The nanobody covered a largely helical surface of periplasmic monoheme cytochrome c553, along with parts of the neighboring loops. Aliphatic side chains lay there among lysines, aspartates and small polar residues.

Target sequence: MKKLLVLSTLACLSVSAFAADGATLYKKCAVCHGAKADKVYLNKVPALNTLTAAERLQYMKDYAAGKRNAYGQGAIMKINLKGLTEADFKAIEEYIESLKK

Starting nanobody: DVQLVESGGGLVQPGGSLRLSCAASGRTISTFDVGWFRQAPGKEREFIGAIDKDGKDTYYAVSEKGRFTISRDNSKNTLYLQMNSLRPEDTAVYYCAAWGLFYSGGRRYAEIYWGQGTLVTVSS

Backbone model:
């Protein structure tokens, strides 16, 4: 009986893809960061696809908390991340990682 | 849909003031964060400031703090940008925007709407 294996596989995959619909959450990020997370914004904000997964996740948390103002962009990043949960941040980060292919 | 229309742009001398308006239609903006952006010729669109949907928090770009004031009037479905002490480098097309997070069909999603822009020229 392989029912438990199928359940386990679906649970692992569904956690990544299901939690917060990273693609739809990313739509407003794409305005500045590019549809493929590859845009250098204002000639100074590095492309998101050059950061590590851990950096992207931590930086989103720091921006939302008002603790980060990299490149003078803290204000716009904070309001764009307001109301998002940690699960939302993970979904956005995983979506960005998927674009590197 | 939300439609946004900016007005109040024009020619102003350095040191002058100008008040921009952004009228929204289609849906009320009371459920949206709203803000202003600008785009100078040959440059990327740049954030000026925003006010959240609750009206409690305002956010400004560091370079614009103190000269520009954003406000909203939900009863008129309109947002405003008061610009003081204008300089030639403030010459740009000014855009209003509205964005929010929503739920439908059990999914979270983002919406963003832009106005067409109003030109502000600061020149002696």
């Amino acid at each position: 009986m392989k029912k438990l294996l199928v359940l386990s596989t679906l649970a692992c995959l569904s956690v990544s893809a299901f939690a917060a619909d990273g693609a739809t959450l990313y739509k407003k990020c794409a305005v500045c960061h590019g549809a493929k997370a590859d845009k250098v914004y204002l000639n100074k904000v590095p492309a998101l696809n050059t950061l590590t997964a851990a950096e992207r996740l931590q930086y989103m948390k720091d921006y939302a908390a008002g603790k980060r103002n990299a490149y003078g962009q803290g204000a716009i990043m904070k309001i764009n991340l307001k109301g998002l949960t940690e699960a939302d941040f993970k979904a956005i980060e995983e979506y960005i990682e998927s674009l590197k292919k | 849909d939300v439609q946004l229309v900016e007005s109040g742009g024009g020619l102003v001398q350095p040191g002058g003031s100008l008040r921009l308006s952004c009228a929204a239609s289609g849906r009320t903006i009371s459920t949206f964060d709203v803000g202003w952006f600008r785009q100078a010729p040959g440059k990327e669109r740049e954030f000026i400031g925003a006010i959240d949907k609750d009206g409690k928090d305002t956010y400004y770009a560091v370079s614009e703090k103190g000269r520009f004031t954003i406000s909203r009037d939900n009863s008129k479905n309109t947002l405003y940008l008061q610009m003081n002490s204008l300089r030639p480098e403030d010459t740009a097309v000014y855009y209003c925007a509205a964005w929010g997070l929503f739920y439908s069909g059990g999914r979270r999603y983002a919406e963003i709407y832009w106005g067409q822009g109003t030109l502000v020229t600061v020149s002696s």

Nothing here was measured: the complexes were predicted, and each mutation's effect on binding was computed from the modelled interface. Residues are numbered sequentially along each chain, not by an antibody scheme.

At the start, the nanobody's CDR3 reached target T24, K28, V31, I79, G83, L84 and D88, while CDR1 and CDR2 gathered around target K78, I79 and K82. Its framework met target V31, K39, Y41, A75 and I76. Every mutation was in the binder, and each variant was compared with the best design so far, called the template.

## Variant 1: R108->S

R108->S in CDR3 was computed to be unfavorable, so the starting design remained the template. The arginine had formed a salt bridge with target D88 and hydrogen bonded to the backbone of target G83, while its own backbone bonded to target T24. The serine variant could not be placed reliably. A short, neutral side chain probably could not replace those long-range contacts unaided.

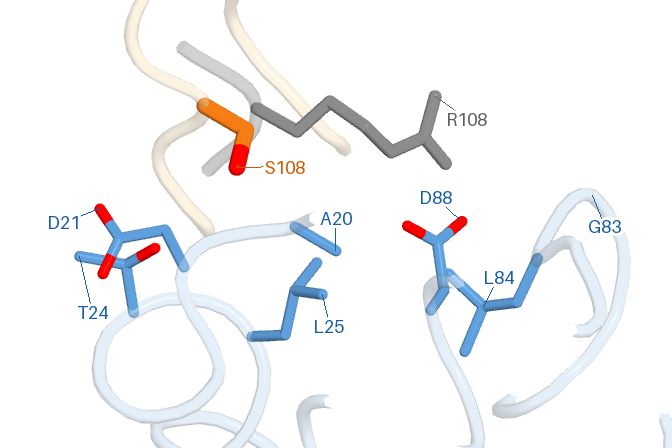
R108->S laid onto the template's pose, with the old side chain gray, the new one orange and target residues including T24, G83 and D88 blue. The close-ups each come from a single predicted structure, whose polar contacts are dashed; the description keeps to bonds found in a majority of the models.

## Variant 2: V34->M

The CDR1 mutation V34->M was computed to be neutral and was not kept. Neither side chain made steady contact with the target, which probably explains the tolerance. Elsewhere, binder L101 gained packing against target G83, and binder R108 lost its backbone hydrogen bond to target T24.

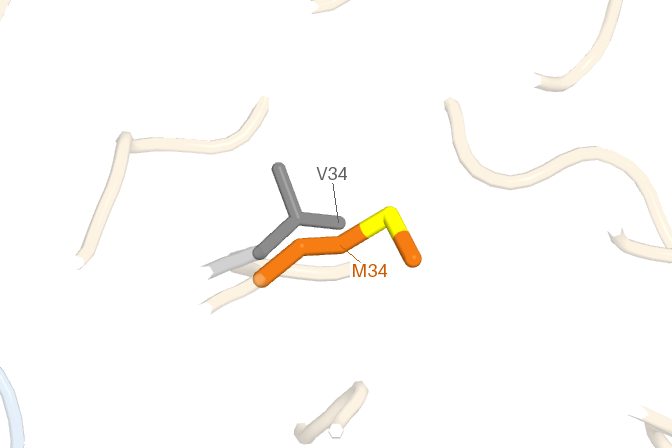
V34->M, with no target residue near enough to be drawn.

## Variant 3: D52->R, Y59->P and L101->I

Together, D52->R, Y59->P and L101->I were computed to be unfavorable and were dropped. In CDR2, D52 had paired with target K82 and Y59 had lain against target K78 and I79; in CDR3, L101 had touched target L84. No dependable pose emerged for the variant. Arginine facing a lysine could be repulsive, and proline removes an aromatic surface while constraining the backbone, but no single mutation could be blamed.

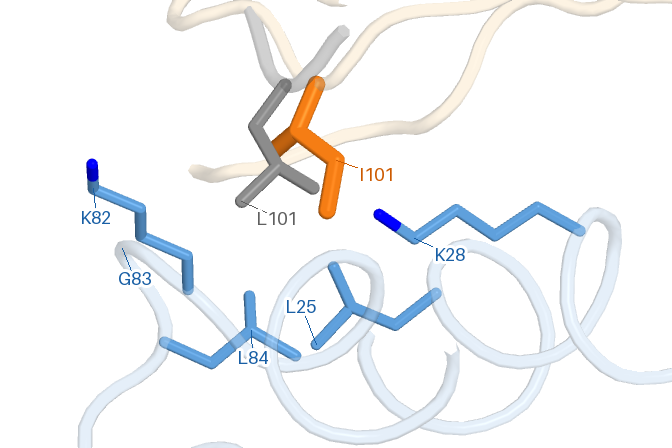
L101->I beside target L25, K28, K82, G83 and L84.

## Variant 4: R108->H

R108->H was computed to be unfavorable, leaving the template unchanged. The binding mode became uncertain, so no new contacts could be assigned. Histidine is shorter than arginine and mostly uncharged at neutral pH, and it was probably a poor substitute in the links to target G83 and D88.

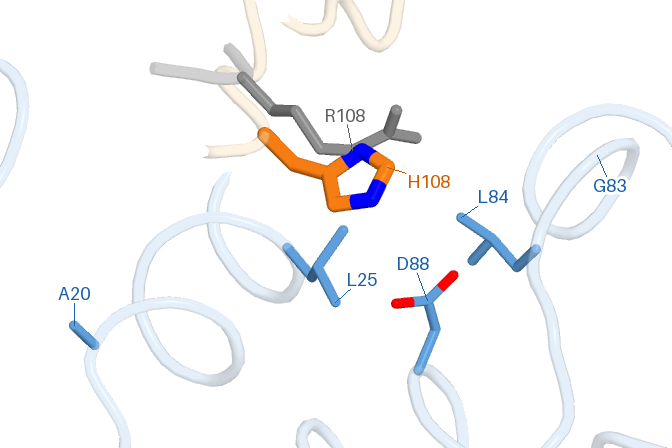
R108->H near target A20, L25, G83, L84 and D88.

## Variant 5: W99->F

For W99->F in CDR3, the computed result was essentially unchanged, and tryptophan stayed. It had rested against target I79, whereas phenylalanine only grazed target K28 and N80. Binder L101 also picked up target G83. The smaller ring may have been tolerated because binder D33 and Y59 still covered target I79.

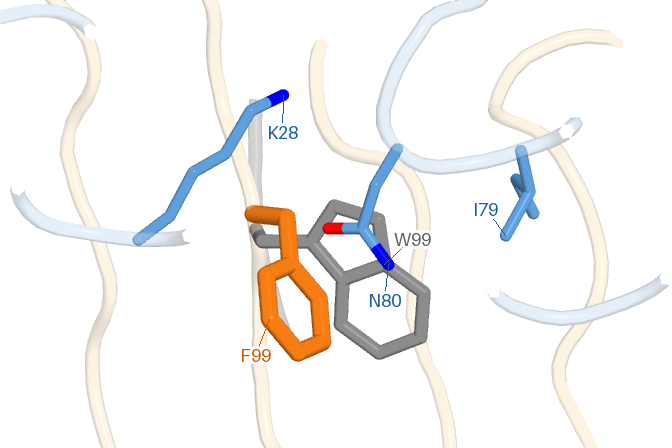
W99->F with target K28, I79 and N80.

## Variant 6: Y103->R

Y103->R in CDR3 was computed to make no real difference and was not adopted. Neither residue held a steady target contact, so the added charge apparently had no partner in this template. Binder E44 gained packing against target Y41, while binder R108 lost its backbone bond to target T24.

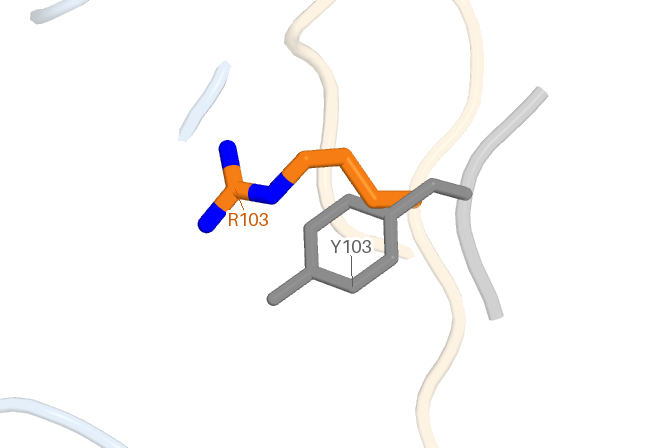
Y103->R, with no target residue within drawing distance.

## Variant 7: R108->G, A110->S and I112->F

The CDR3 combination of R108->G, A110->S and I112->F was computed to be favorable and became the template. G108 kept the backbone hydrogen bond to target T24 but gave up the arginine's contacts with target G83 and D88. S110 lay against target K28, as alanine had, and added hydrogen bonds to the target backbone at T24 and K28. F112 took over the packing against target V31. Binder E44 and L101 also gained contacts with target Y41 and L25, respectively.

Arginine at 108 was therefore dispensable in this setting. The serine hydroxyl, the broader ring or glycine's backbone freedom might have compensated, but their contributions could not be separated.

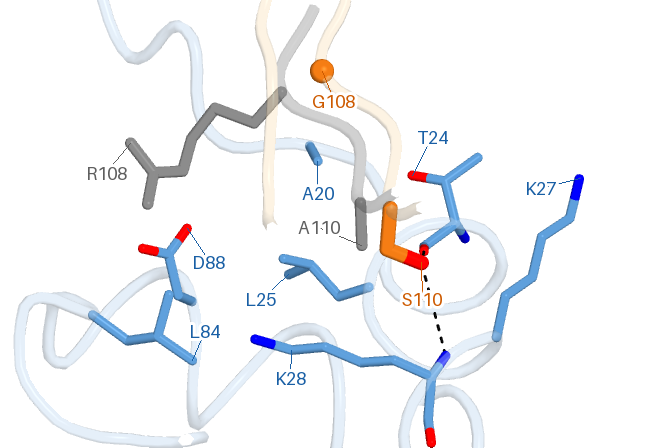
R108->G and A110->S among target residues including T24, L25, K28 and D88.

## Variant 8: S110->L

S110->L was computed to be strongly unfavorable, and serine was retained. Serine had sat against target K28 and bonded to the target backbone at T24 and K28; with leucine, the prediction did not settle on a trustworthy pose. Leucine has no hydroxyl and was probably too bulky for a position so close to the helix.

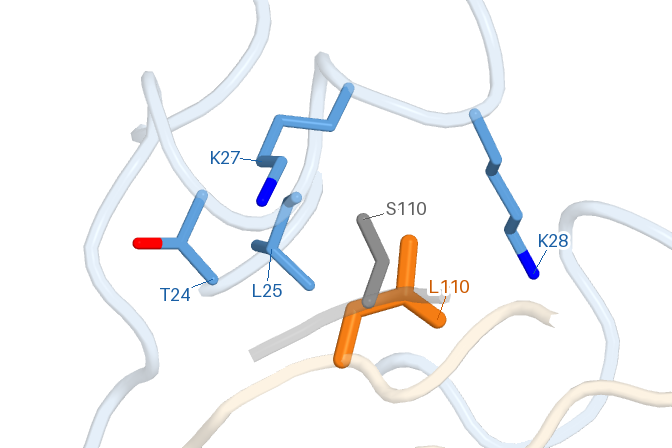
S110->L next to target T24, L25, K27 and K28.

## Variant 9: A50->V, Y103->L and Y109->F

Combining A50->V, Y103->L and Y109->F was computed to be highly unfavorable, so none was kept. The original residues had made only glancing contacts: A50 in CDR2 with target I79, Y103 with target F18 and A20, and Y109 with target T24. The variant had no reliable pose, and such light contacts did not explain so large a loss.

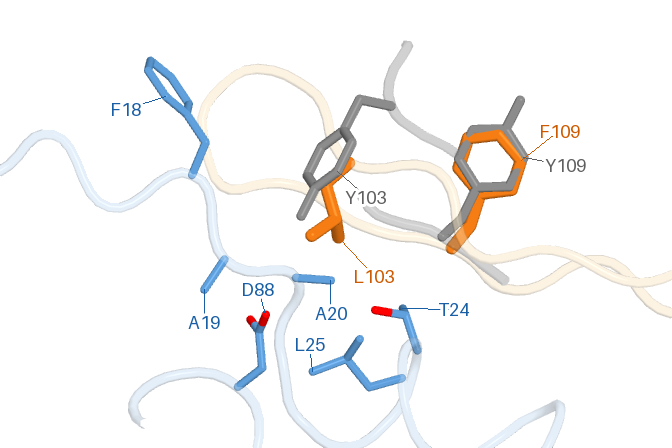
Y103->L and Y109->F laid onto the template's pose, near target residues including F18, A20 and T24.

## Variant 10: Y59->I, Y109->T and S110->D

Y59->I, Y109->T and S110->D were computed to be very unfavorable as a set, and the template stood. Y59 had covered target A75, K78, I79 and K82, Y109 had brushed target T24, and S110 had bonded to the target backbone. The new complex was too uncertain to inspect. Losing the broad ring or placing a carboxylate near backbone carbonyls could each have hurt, though neither was isolated here.

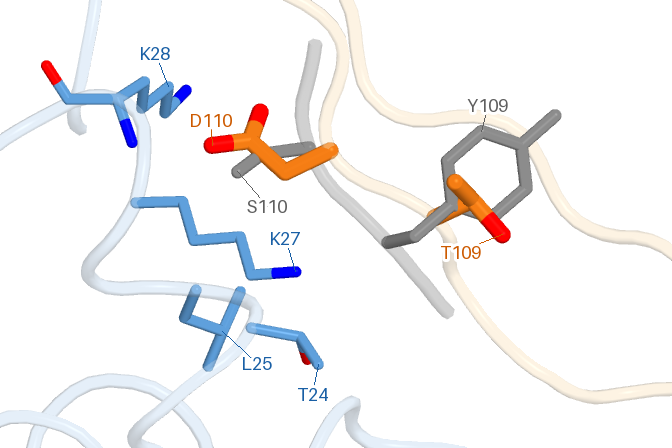
S110->D and Y109->T overlaid on the template's pose, with target T24, L25, K27 and K28.

## Variant 11: Y59->D

On its own, Y59->D was computed to be unfavorable and was discarded. Aspartate still touched target A75 and I79 but lost tyrosine's packing against target K78 and K82. Binder D52 gained packing and binder D57 a salt bridge with target K82, and binder F47 gained a backbone hydrogen bond to target Y41, but these did not compensate. The lysines' long aliphatic stems seemed better served by a ring at 59 than by another negative charge.

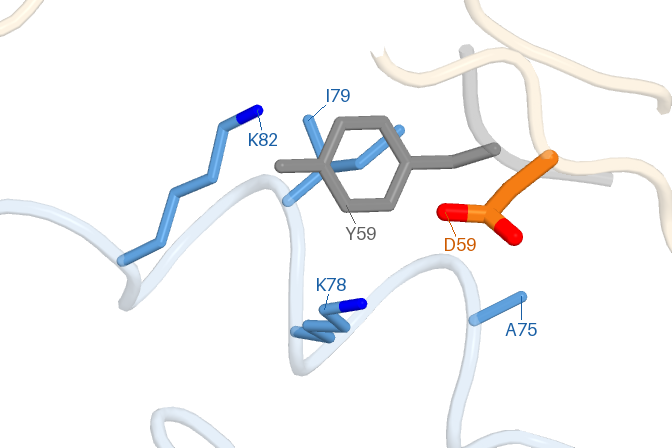
Y59->D against target A75, K78, I79 and K82.

## Variant 12: S110->E

The computed effect of S110->E was unfavorable, so S110 stayed. Glutamate lay against target L25, K27 and K28 and kept a hydrogen bond to the K28 backbone, but lost the one to target T24. Binder G108 also lost its bond to T24, and binder F112 came away from target V31. As with leucine, size was a likely problem, with the longer side chain apparently displacing the neighboring stretch of CDR3.

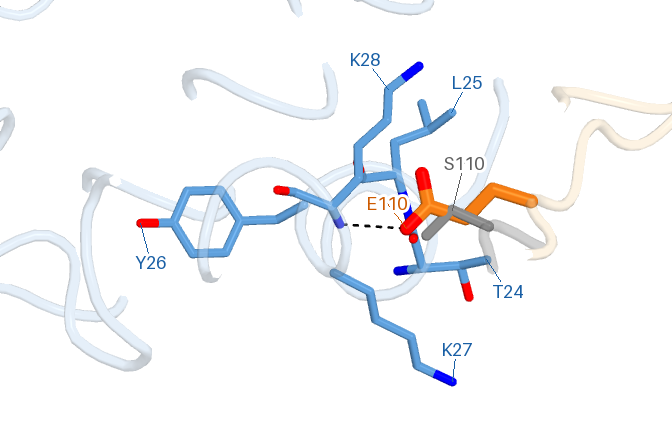
S110->E alongside target residues T24 through K28.

## Variant 13: Y103->R

Made on the current template, Y103->R was computed to be strongly favorable and was carried forward. Tyrosine had only skimmed target F18 and A20, whereas arginine formed a salt bridge with target D88. Binder R107 gained a salt bridge with target D21, and binder Y109 settled against target T24.

The same mutation had been neutral in variant 6, when binder R108 was already paired with target D88. R108->G had probably freed that carboxylate for a new partner. A neutral mutation can thus be worth retesting after its neighbors change.

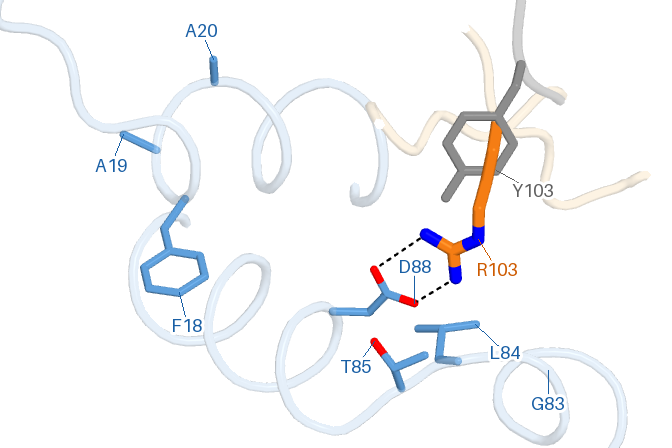
Y103->R with target residues including F18, A20, L84 and D88.

## Variant 14: Y59->T, R107->K and G108->E

The variant carrying Y59->T, R107->K and G108->E was computed to be markedly unfavorable and was rejected. T59 kept target A75 and I79 but no longer reached K78 or K82. K107 had no steady contact in place of the salt bridge to target D21. E108 touched target T24 and bonded to the backbone of target D21, but brought its negative charge close to target D21 and D88.

Binder W99 also lost target I79 and N80, and binder L101 lost target L84, despite added contacts from binder F47 and D52. Repulsion and reduced packing plausibly both contributed, in unknown shares.

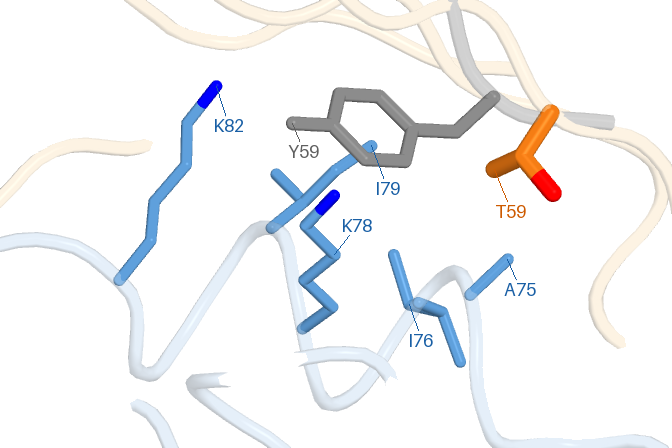
Y59->T beside target A75, I76, K78, I79 and K82.

## Variant 15: T28->S

T28->S in the binder's CDR1 was computed to be neutral, and threonine was kept. Neither residue made steady target contact, so removing a methyl group presumably changed little at the interface.

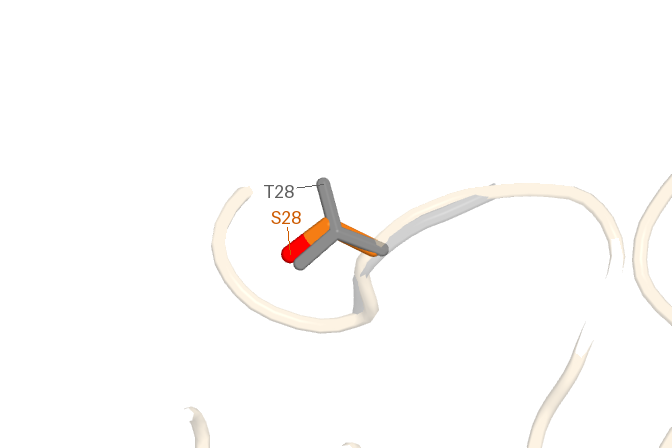
T28->S, with no target residue close enough to show.

## Variant 16: R107->I

R107->I was computed to be unfavorable and went no further. The salt bridge to target D21 gave way to a marginal touch. Binder S110 lost hydrogen bonds to the target backbone at T24 and L25, and binder W99 lost packing against target N80, although binder F47 gained a backbone bond to target Y41. The arginine probably both matched the acidic surface and helped seat the loop.

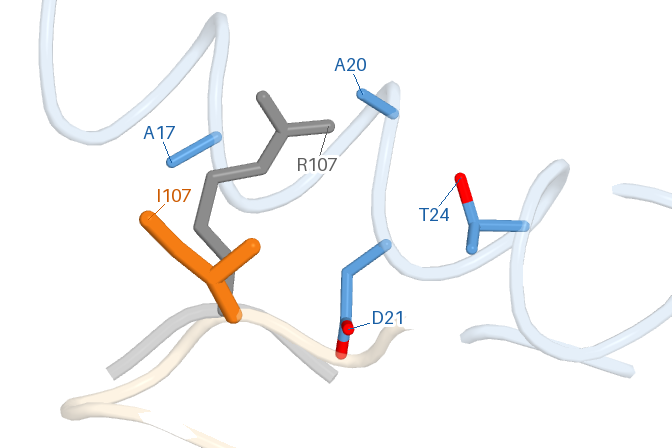
R107->I near target A17, A20, D21 and T24.

## Variant 17: E111->D

In CDR3, E111->D was computed to be unfavorable, so glutamate remained. E111 had only brushed target K28, and aspartate made no steady contact. The larger changes were elsewhere: binder L101, R107 and G108 lost their interactions with target L84, D21 and T24, respectively, while binder F47 gained a backbone bond to target Y41. This suggested that E111 supported the loop's conformation, since its own target contact explained little.

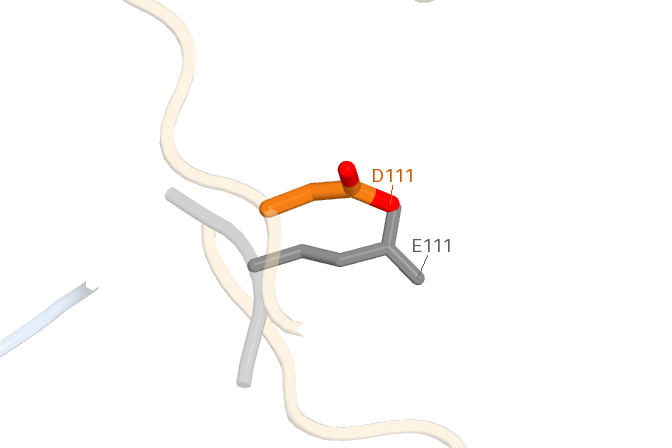
E111->D, with no target residue near enough to appear.

## Variant 18: L101->V

L101->V was computed to be favorable and entered the template. Valine kept the contact with target L84 and added one with target K28, while binder A50 now rested against target I79. The shorter, beta-branched side chain may have let the surfaces fit more closely while keeping the contact hydrophobic.

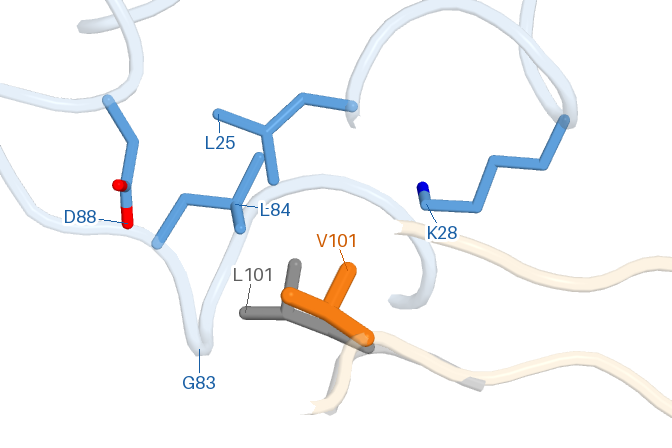
L101->V among target L25, K28, G83, L84 and D88.

## The overall best design

Variant 18 was the best design, with this sequence: DVQLVESGGGLVQPGGSLRLSCAASGRTISTFDVGWFRQAPGKEREFIGAIDKDGKDTYYAVSEKGRFTISRDNSKNTLYLQMNSLRPEDTAVYYCAAWGVFRSGGRGYSEFYWGQGTLVTVSS

It carried L101->V, Y103->R, R108->G, A110->S and I112->F, all in CDR3. It was computed to be far more favorable than the starting nanobody, and its interface was predicted with confidence.

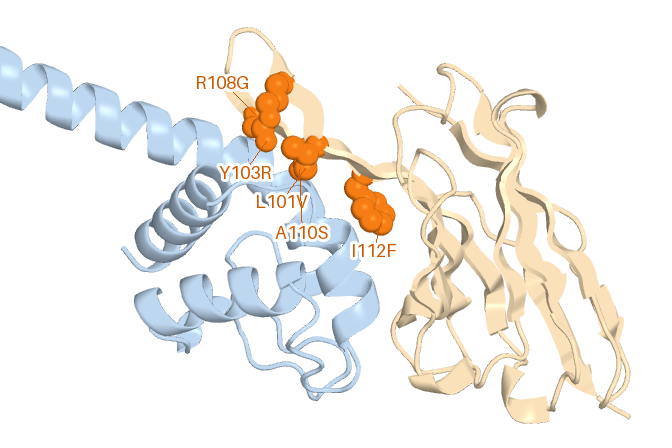
The whole final complex, with the target pale blue, the binder pale orange and the side chains that differ from the start as orange spheres.

## What the predictions favored

At the target's acidic residues, the predictions favored long, positive binder side chains: R103 for target D88 and R107 for target D21. Arginine at 103 helped only in the template that had lost R108. Along the target helix from T24 to V31, they favored binder G108, S110 and F112 as a group, with a small hydroxyl at 110 reaching the target backbone and a hydrophobe at 112 covering V31.

On the target stretch from A75 to L84, the preferred binder had a broad aromatic ring at 59 and a compact hydrophobe at 101, while 99 accepted tryptophan or phenylalanine in the starting design. Binder D33, F47, A50 and D52 completed that patch, and framework E44, R45 and W114 met target K39, Y41 and V31, although none of these was tested alone.

The predictions argued against bulky or acidic residues at binder 110, losing the ring at 59, a hydrophobe at 107 and shortening E111. They also disfavored swapping R108 for serine or histidine alone and, less certainly, placing a negative charge at 108 beside target D21 and D88.